# Nanobody variants against a Burkholderiales ATPase with chaperone activity

Target, the ATPase or possibly one domain of it: MSDEYQIHVPPSFYALYTDARQRLTVPLAELRQRSELCEDLAQHLSERAAAQHFGTGASTGSVLADCLRGLQAGPVVTPAEAVWVVHRLAELLGWPFLEPDDGQASAGD

Starting nanobody binder, numbered sequentially along the chain: QVQLQESGGGLVQPGGSLRLSCAASGSVSRINNMGWYRQPPGKQREWVATITRLGIIVYADSVKGRFAISRDNAKNTVYLQMNDLKPEDTAVYYCNANTGSSSSWGQGTQVTVSS

Here is the predicted structure of the unmutated complex.
């Protein structure tokens, strides 16, 4: 507590761990740990995602969809956390927040 | 609308250094990322480096370890420090800014690396 900035759990992440009565489903310390893990993961993935988009010309939507697939296939995060990480990744890169690519190519017009 | 002005290009010997600047003006609060591209003689424009509003920095493989992108938020200016320059770095270097709905380009600055 030596820092004037409090560690904040974003409301969107907090919502992943609340029940229908808006109560936390895990201890606050665990919520903070998961939030930090997911933020760190988004930061780490952002460099590779950006390099993929700018370096190969892959669309931002396809890059984000690939990231989501990789996260959901692995054991590090829950499915809800994977979606949050990809949304955060898009924010970090300044990319549109999109639902997963459903095979439509017209997004680029 | 975002306007971009590059400076800092020139003629340099192999192994030398240059620092490019790109000053942004206009609707700068809407910029999501800024970056550098280059067009070598007779070749297509290629991406060099990007810095995002939230501070993510990425480089093309060909310049990693030699080039460094940075930003001065007070001046709305992005820099490209180019070290250990090689003849293949010869190109017109363009600054680019994206706002999500549009992309703005500078007029370019020539970098020539010649013995």
């Amino acid at each position: 507590m030596s820092d004037e900035y409090q560690i904040h759990v974003p409301p969107s992440f907090y919502a992943l761990y609340t029940d229908a009565r808006q109560r936390l489903t895990v201890p606050l310390a665990e919520l903070r740990q998961r939030s930090e893990l997911c933020e760190d993961l988004a930061q780490h993935l952002s460099e590779r995602a950006a390099a993929q988009h700018f370096g190969t010309g892959a669309s931002t939507g396809s890059v984000l969809a690939d990231c989501l697939r990789g996260l959901q296939a692995g054991p590090v995060v829950t499915p809800a956390e994977a979606v949050w990480v990809v949304h955060r990744l898009a924010e970090l890169l300044g990319w549109p927040f999109l639902e997963p690519d459903d095979g439509q190519a017209s997004a680029g017009d | 609308q975002v306007q971009l002005q590059e400076s800092g290009g020139g003629l340099v010997q192999p192994g030398g250094s240059l620092r490019l600047s790109c000053a942004a003006s206009g609707s700068v609060s809407r910029i999501n990322n800024m970056g550098w591209y280059r067009q070598p003689p007779g070749k297509q424009r290629e991406w060099v480096a990007t810095i995002t509003r939230l501070g993510i920095i990425v480089y093309a493989d060909s310049v990693k370890g030699r080039f460094a992108i940075s930003r001065d938020n007070a001046k709305n200016t992005v820099y490209l420090q180019m070290n250990d320059l090689k003849p293949e770095d010869t190109a017109v270097y363009y600054c680019n800014a994206n706002t999500g709905s549009s992309s703005s380009w500078g007029q370019g600055t020539q970098v020539t690396v010649s013995s």

All structures and outcomes here were computed predictions, not measurements.

## 1. Positions 32 and 54

The binder's replacements were N to D at position 32 (CDR1) and L to V at position 54 (CDR2). N32 had hydrogen-bonded to the backbone of target G94, and L54 had rested against target L92. With both replacements present, the predicted hold on the target loosened greatly, so the starting sequence remained the working design. No reliable pose emerged. Aspartate lacks asparagine's hydrogen-bond donor and valine is shorter than leucine, so either could have been responsible.

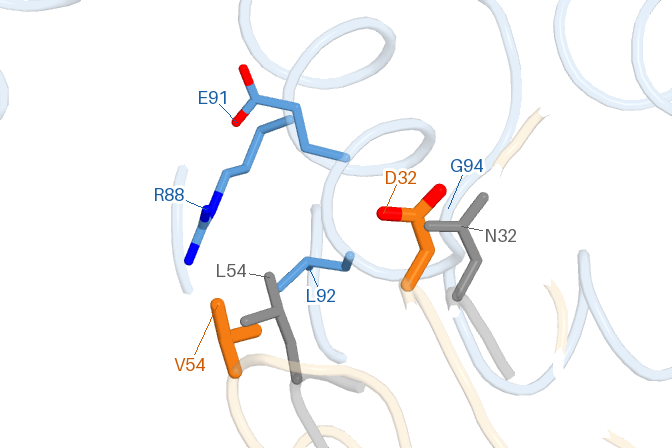
N to D at position 32 and L to V at position 54 near target L92 and G94, with old side chains gray, new ones orange and target residues blue. Dashes in these pictures mark polar contacts in a single prediction; the description keeps to bonds found in a majority of the models.

## 2. Positions 56 and 98

This variant had I to V at position 56 (CDR2) and N to E at position 98 (CDR3). I56 had touched target S46, L92 and L93, while N98 had no stable contact. The pair was predicted to stabilize the complex and entered the working design. V56 kept only the leucine contacts, while E98 hydrogen-bonded to target H53 and lay against target F54. Glutamate's longer reach may have supplied the gain.

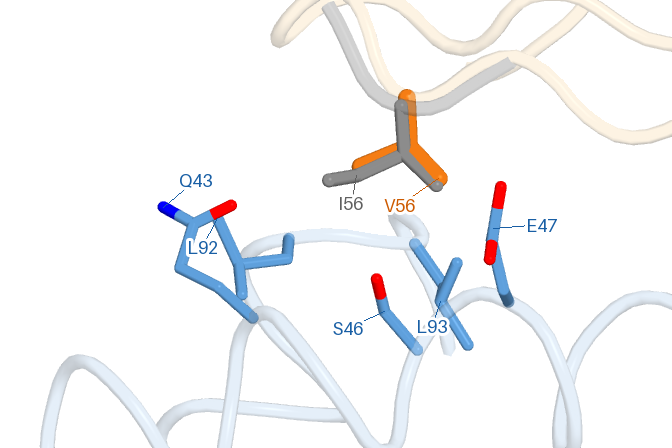
I to V at position 56, with target S46, L92 and L93.

## 3. Positions 56 and 58

Here CDR2 carried V to I at position 56 and V to A at position 58. V56 had touched target L92 and L93, and V58 target E47 and A50. Modelled binding held roughly steady, and the working design stayed. I56 regained target S46, A58 only grazed the target, and binder E98 lost its hydrogen bond. Gains and losses may have cancelled.

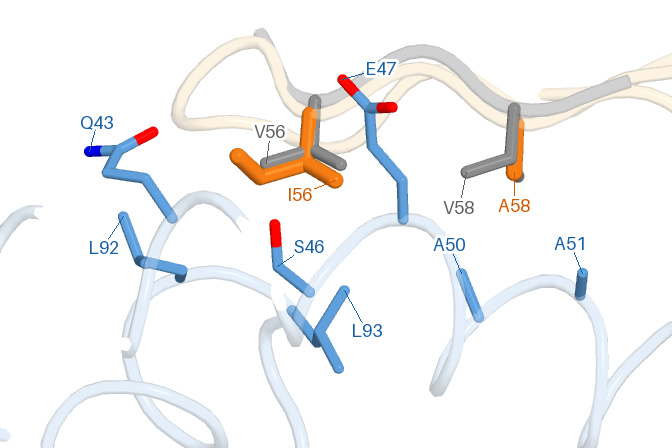
V to I at position 56 and V to A at position 58, with target S46, E47, A50, L92 and L93.

## 4. Positions 54, 57, 58 and 98

The replacements were L to I at position 54, I to K at position 57, V to Y at position 58 and E to T at position 98. L54 had contacted target L92, V58 target E47 and A50, and E98 target H53 and F54; I57 had no lasting partner. Relative to the working design, the set seemed to strongly disfavor predicted complex formation and was dropped. The pose was uncertain, though a bulky tyrosine might have crowded the target helix.

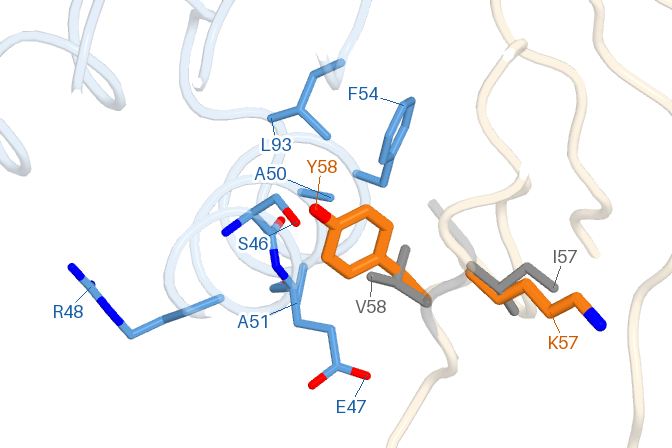
V to Y at position 58 and I to K at position 57, laid onto the earlier pose near target E47 and A50.

## 5. Positions 33, 50, 54 and 56

This variant combined N to M at position 33, T to M at position 50, L to I at position 54 and V to M at position 56. N33 and T50 had touched target F54, L54 target L92, and V56 target L92 and L93. It was predicted to be sharply affinity-lowering and was set aside. No dependable pose formed, perhaps because the long methionines overfilled spaces suited to compact residues.

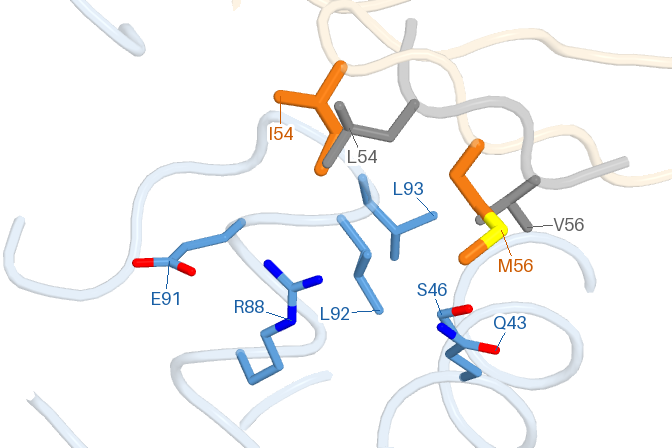
V to M at position 56 and L to I at position 54, with target L92 and L93.

## 6. Positions 32 and 54

The binder received N to H at position 32 and L to F at position 54, whose old residues had engaged target G94 and L92, respectively. Of the two designs, the better predicted binder was the working design, by far. Yet H32 kept the backbone hydrogen bond, and binder F54 touched target E91 as well as L92. The contacts did not explain the loss.

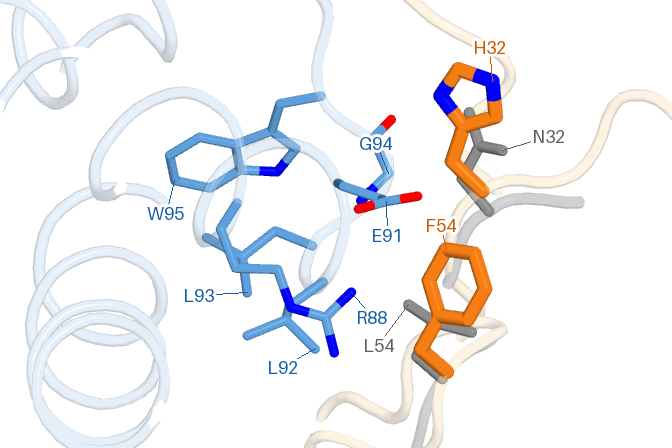
N to H at position 32 and L to F at position 54, with target E91, L92 and G94.

## 7. Positions 56 and 98

The replacements were V to I at position 56 and E to M at position 98. V56 had met target L92 and L93, and E98 target H53 and F54. With these present, the computed hold loosened, and neither was kept. I56 touched only target L92, and M98 merely brushed target W95. Binder N33 left target F54, probably costing more than a new salt bridge between binder K64 and target E47 returned.

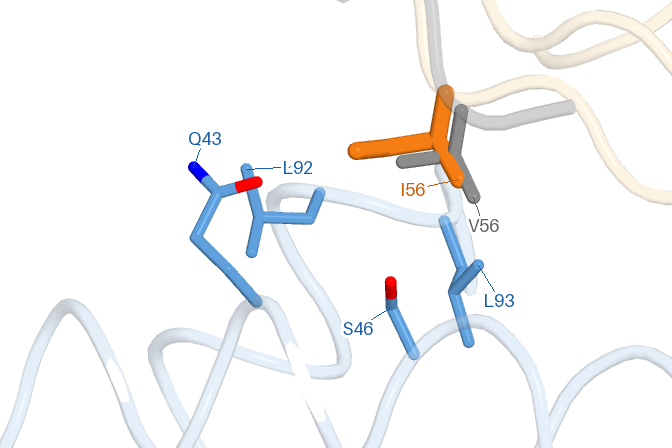
V to I at position 56, with target S46, L92 and L93.

## 8. Positions 52 and 57

CDR2 carried T to V at position 52 and I to S at position 57. T52 had hydrogen-bonded to the backbone of target L92 and touched target L93; I57 had no steady partner. The pair destabilized the modelled complex and was discarded. V52 still met target L93 but lacked the hydroxyl for that bond, a likely cause. S57 made no lasting contact, and binder V56 lost target L92.

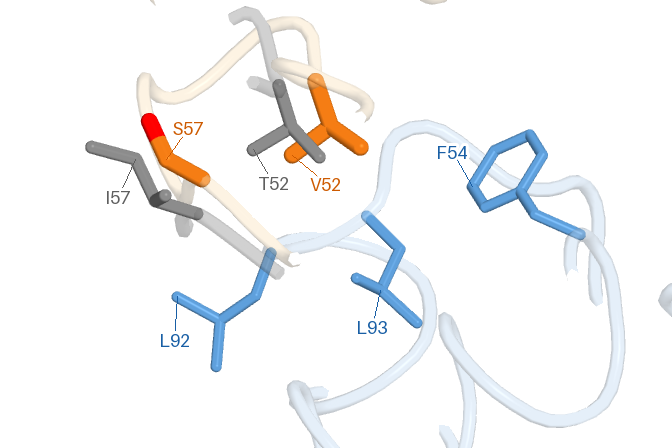
T to V at position 52 and I to S at position 57, with target F54, L92 and L93.

## 9. Positions 32 and 56

This variant had N to I at position 32 and V to T at position 56. N32 had bonded to target G94, and V56 had leaned on target L92 and L93. Predicted binding deteriorated steeply, leaving the working design in place. The pose was unreliable. Isoleucine's side chain cannot hydrogen-bond, and threonine would bring a hydroxyl to a nonpolar patch, so both were plausible causes.

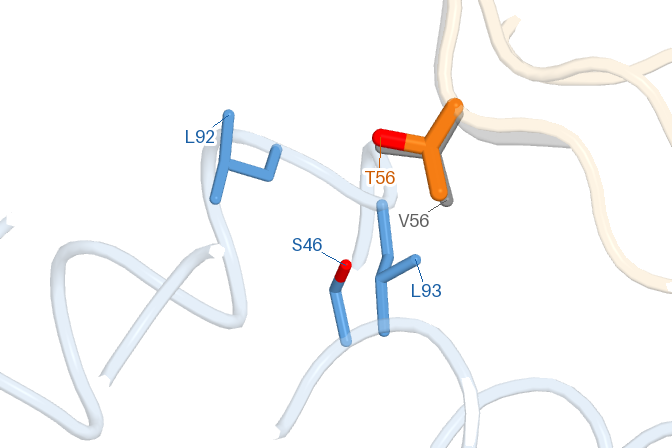
V to T at position 56, laid onto the earlier pose near target S46, L92 and L93.

## 10. Positions 58 and 98

The replacements were V to Q at position 58 and E to Y at position 98. V58 had touched target E47 and A50, and E98 target H53 and F54. In the prediction, the pair seemed to heavily disfavor complex formation, and it went no further. No convincing pose appeared; either larger side chain may have fitted poorly against the target helix.

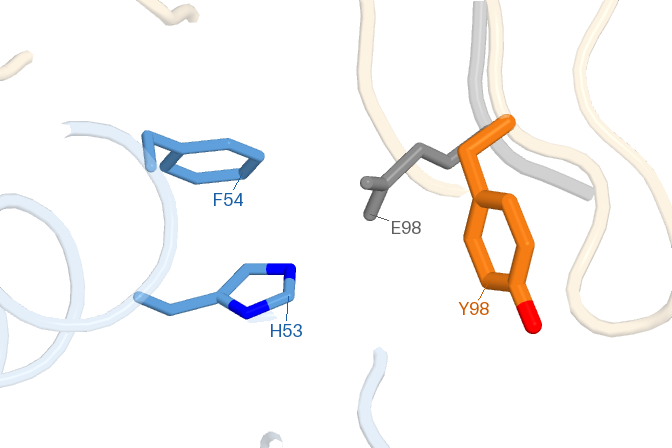
E to Y at position 98, laid onto the earlier pose near target H53 and F54.

## 11. Positions 53, 56, 58 and 100

This variant combined R to K at position 53, V to I at position 56, V to A at position 58 and G to F at position 100 (CDR3). R53 and G100 had no stable contacts; V56 had touched target L92 and L93, and V58 target E47 and A50. The set was predicted to be affinity-enhancing and became the working design.

F100 settled against target W95 and P96, I56 added target S46, A58 kept target E47, and K53 stayed free. Binder K64 formed a salt bridge with target E47, while binder E98 lost its hydrogen bond. Since the replacements at 56 and 58 were about neutral in variant 3, the new aromatic packing was the likeliest benefit, although K53 could have contributed.

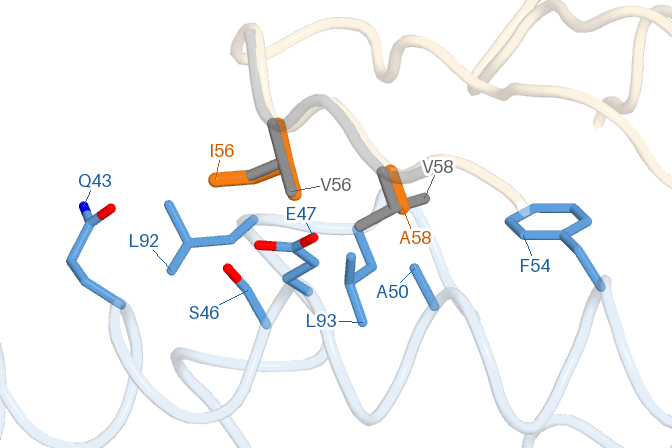
V to I at position 56 and V to A at position 58, with target S46, E47, L92 and L93.

## 12. Positions 54 and 98

The binder received L to V at position 54 and E to S at position 98. L54 had contacted target L92, while E98 now only skimmed target H53 and F54. The better predicted binder was the working design, by a wide margin. The variant had no trustworthy pose, so the cost of shortening each side chain could not be separated.

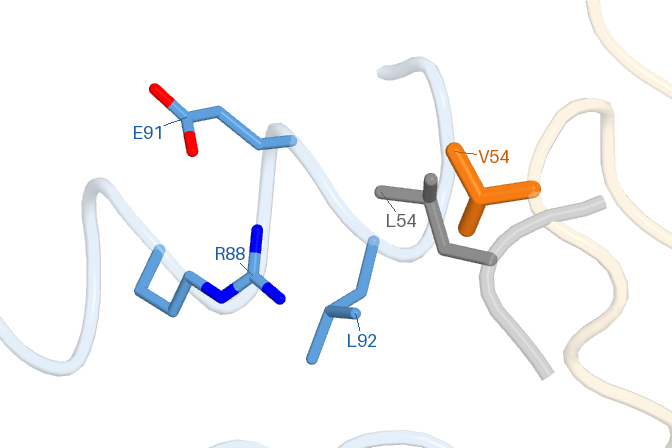
L to V at position 54, with target R88, E91 and L92.

## 13. Positions 30 and 50

The replacements were R to L at position 30 (CDR1) and T to V at position 50 (CDR2). R30 had no steady contact, and T50 had touched target F54. With both present, the predicted hold tightened, and both were carried forward. L30 made no lasting contact, and V50 still met target F54. Trading a hydroxyl for a methyl may have suited that ring, though an indirect effect of L30 remained possible.

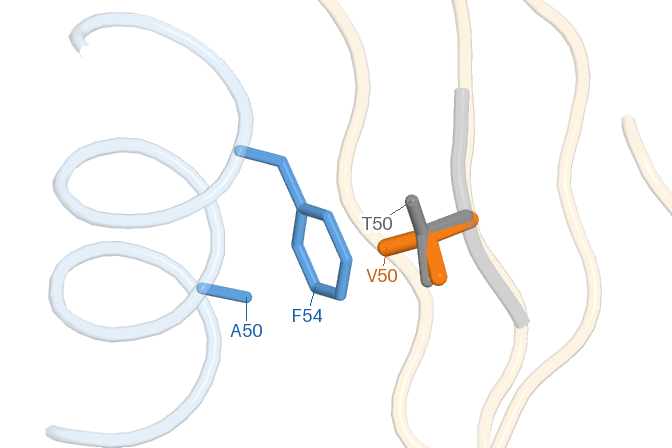
T to V at position 50, with target A50 and F54.

## 14. Positions 33 and 98

This variant had N to W at position 33 and E to I at position 98. N33 had lain against target F54, and E98 had grazed target H53 and F54. The pair greatly destabilized the computed complex and was dropped. The pose was uncertain, but tryptophan may have been too large beside target F54.

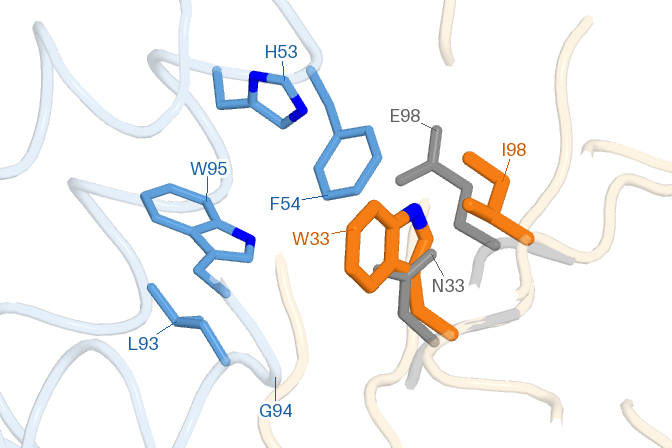
N to W at position 33 and E to I at position 98, with target H53, F54 and W95.

## 15. Positions 32 and 54

The replacements were N to S at position 32 and L to V at position 54, where the old residues had engaged target G94 and L92, respectively. Modelled binding deteriorated markedly, and the working design stayed. V54 still reached target L92, but S32 only brushed target L93 and G94. Serine was probably too short to keep the backbone hydrogen bond.

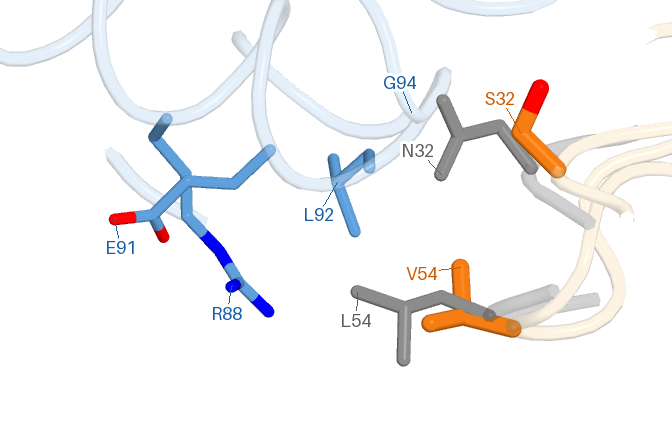
L to V at position 54 and N to S at position 32, with target L92 and G94.

## 16. Positions 32 and 100

The binder received N to Y at position 32 and F to V at position 100. N32 had bonded to target G94, and F100 had covered target W95 and P96. The pair seemed to strongly disfavor predicted complex formation and was not kept. Y32 touched target G94 and W95 without the hydrogen bond, V100 had no stable contact, and binder L54 added target E91. The lost bond and lost ring packing may both have mattered.

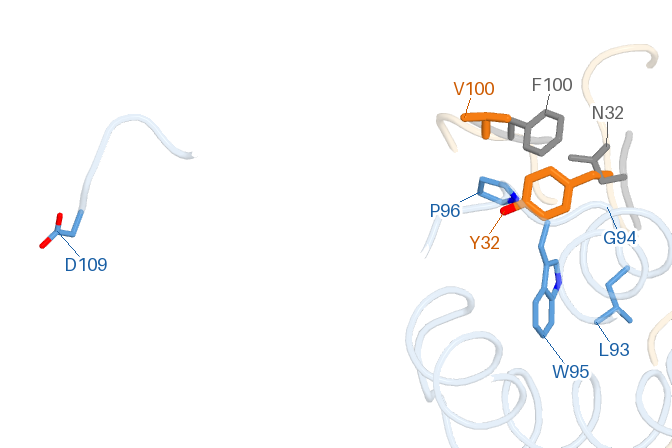
N to Y at position 32 and F to V at position 100, with target G94, W95 and P96.

## 17. Positions 33 and 54

This variant had N to V at position 33 and L to R at position 54. N33 had touched target F54, and L54 target L92. It was predicted to be severely affinity-lowering and was discarded. No reliable pose emerged. Arginine would put charge beside a leucine and near target R88, a possible mismatch.

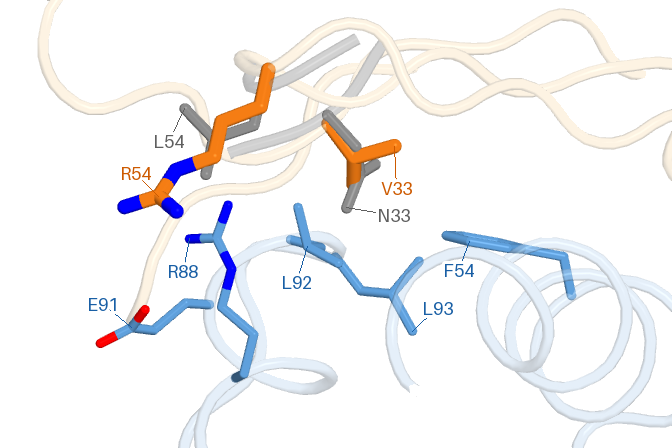
L to R at position 54 and N to V at position 33, laid onto the earlier pose near target F54, R88 and L92.

## 18. Positions 56 and 101

The replacements were I to F at position 56 and S to V at position 101 (CDR3). I56 had contacted target S46, L92 and L93; S101 had no steady partner. The working design was much the better predicted binder. F56 kept those contacts and added target E47, while V101 stayed free. Binder L54 shifted from target L92 to E91, suggesting that the ring displaced its neighbor.

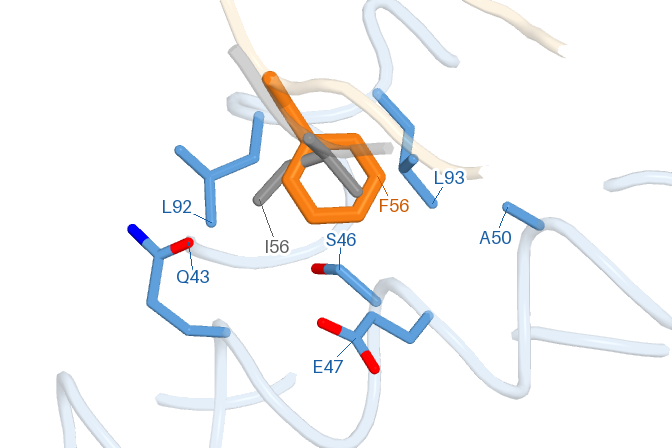
I to F at position 56, with target S46, E47, L92 and L93.

## 19. Positions 50 and 56

CDR2 carried V to F at position 50 and I to F at position 56. V50 had touched target F54, and I56 target S46, L92 and L93. With both present, the predicted hold loosened drastically, and neither was kept. No dependable pose formed, plausibly because the rings crowded the target helices.

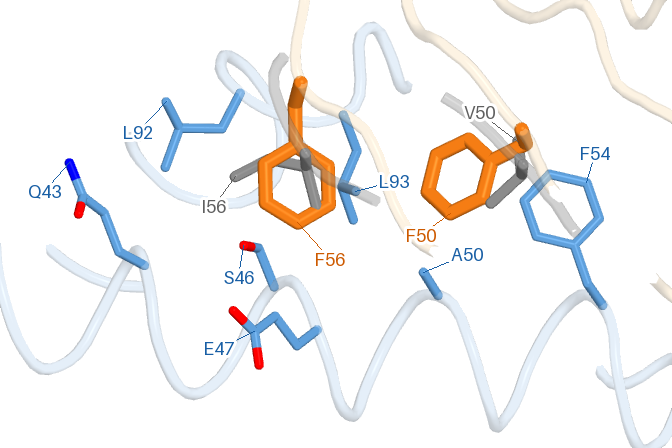
I to F at position 56 and V to F at position 50, with target A50, F54, L92 and L93.

## What the predictions favored

The best design was variant 13: QVQLQESGGGLVQPGGSLRLSCAASGSVSLINNMGWYRQPPGKQREWVAVITKLGIIAYADSVKGRFAISRDNAKNTVYLQMNDLKPEDTAVYYCNAETFSSSSWGQGTQVTVSS

It differed from the start by L30, V50, K53, A58, E98 and F100. Its predicted binding was far better, with a moderately confident interface.

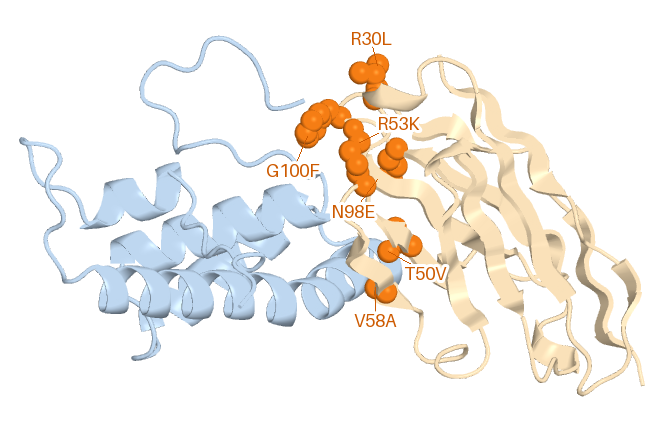
The final complex, with the target pale blue, the binder pale orange and side chains differing from the start as orange spheres.

The predictions favored compact nonpolar packing on the target's helices, supported by hydrogen bonds to its backbone. Binder N33, V50 and framework W47 met target F54, with W47 also covering target A51 and G55. Binder L54 and I56 lay against target L92, with I56 also reaching target S46 and L93; valine served at 56 too. Binder N32 and T52 supplied small polar groups for the backbone of target G94 and L92, respectively. An aromatic ring at binder position 100 suited target W95 and P96.

Variants with larger side chains at binder positions 33, 50, 56 or 58, beyond isoleucine at 56, fared poorly, as did all those replacing N32, N33, T52, L54 or E98, even though E98 ended with little contact. Replacements always came in groups, so these were cautions rather than isolated effects. Overall, the predictions favored preserving the backbone hydrogen bonds and keeping bulk, charge and hydroxyl groups out of the positions packed against the target's leucines, 54 and 56.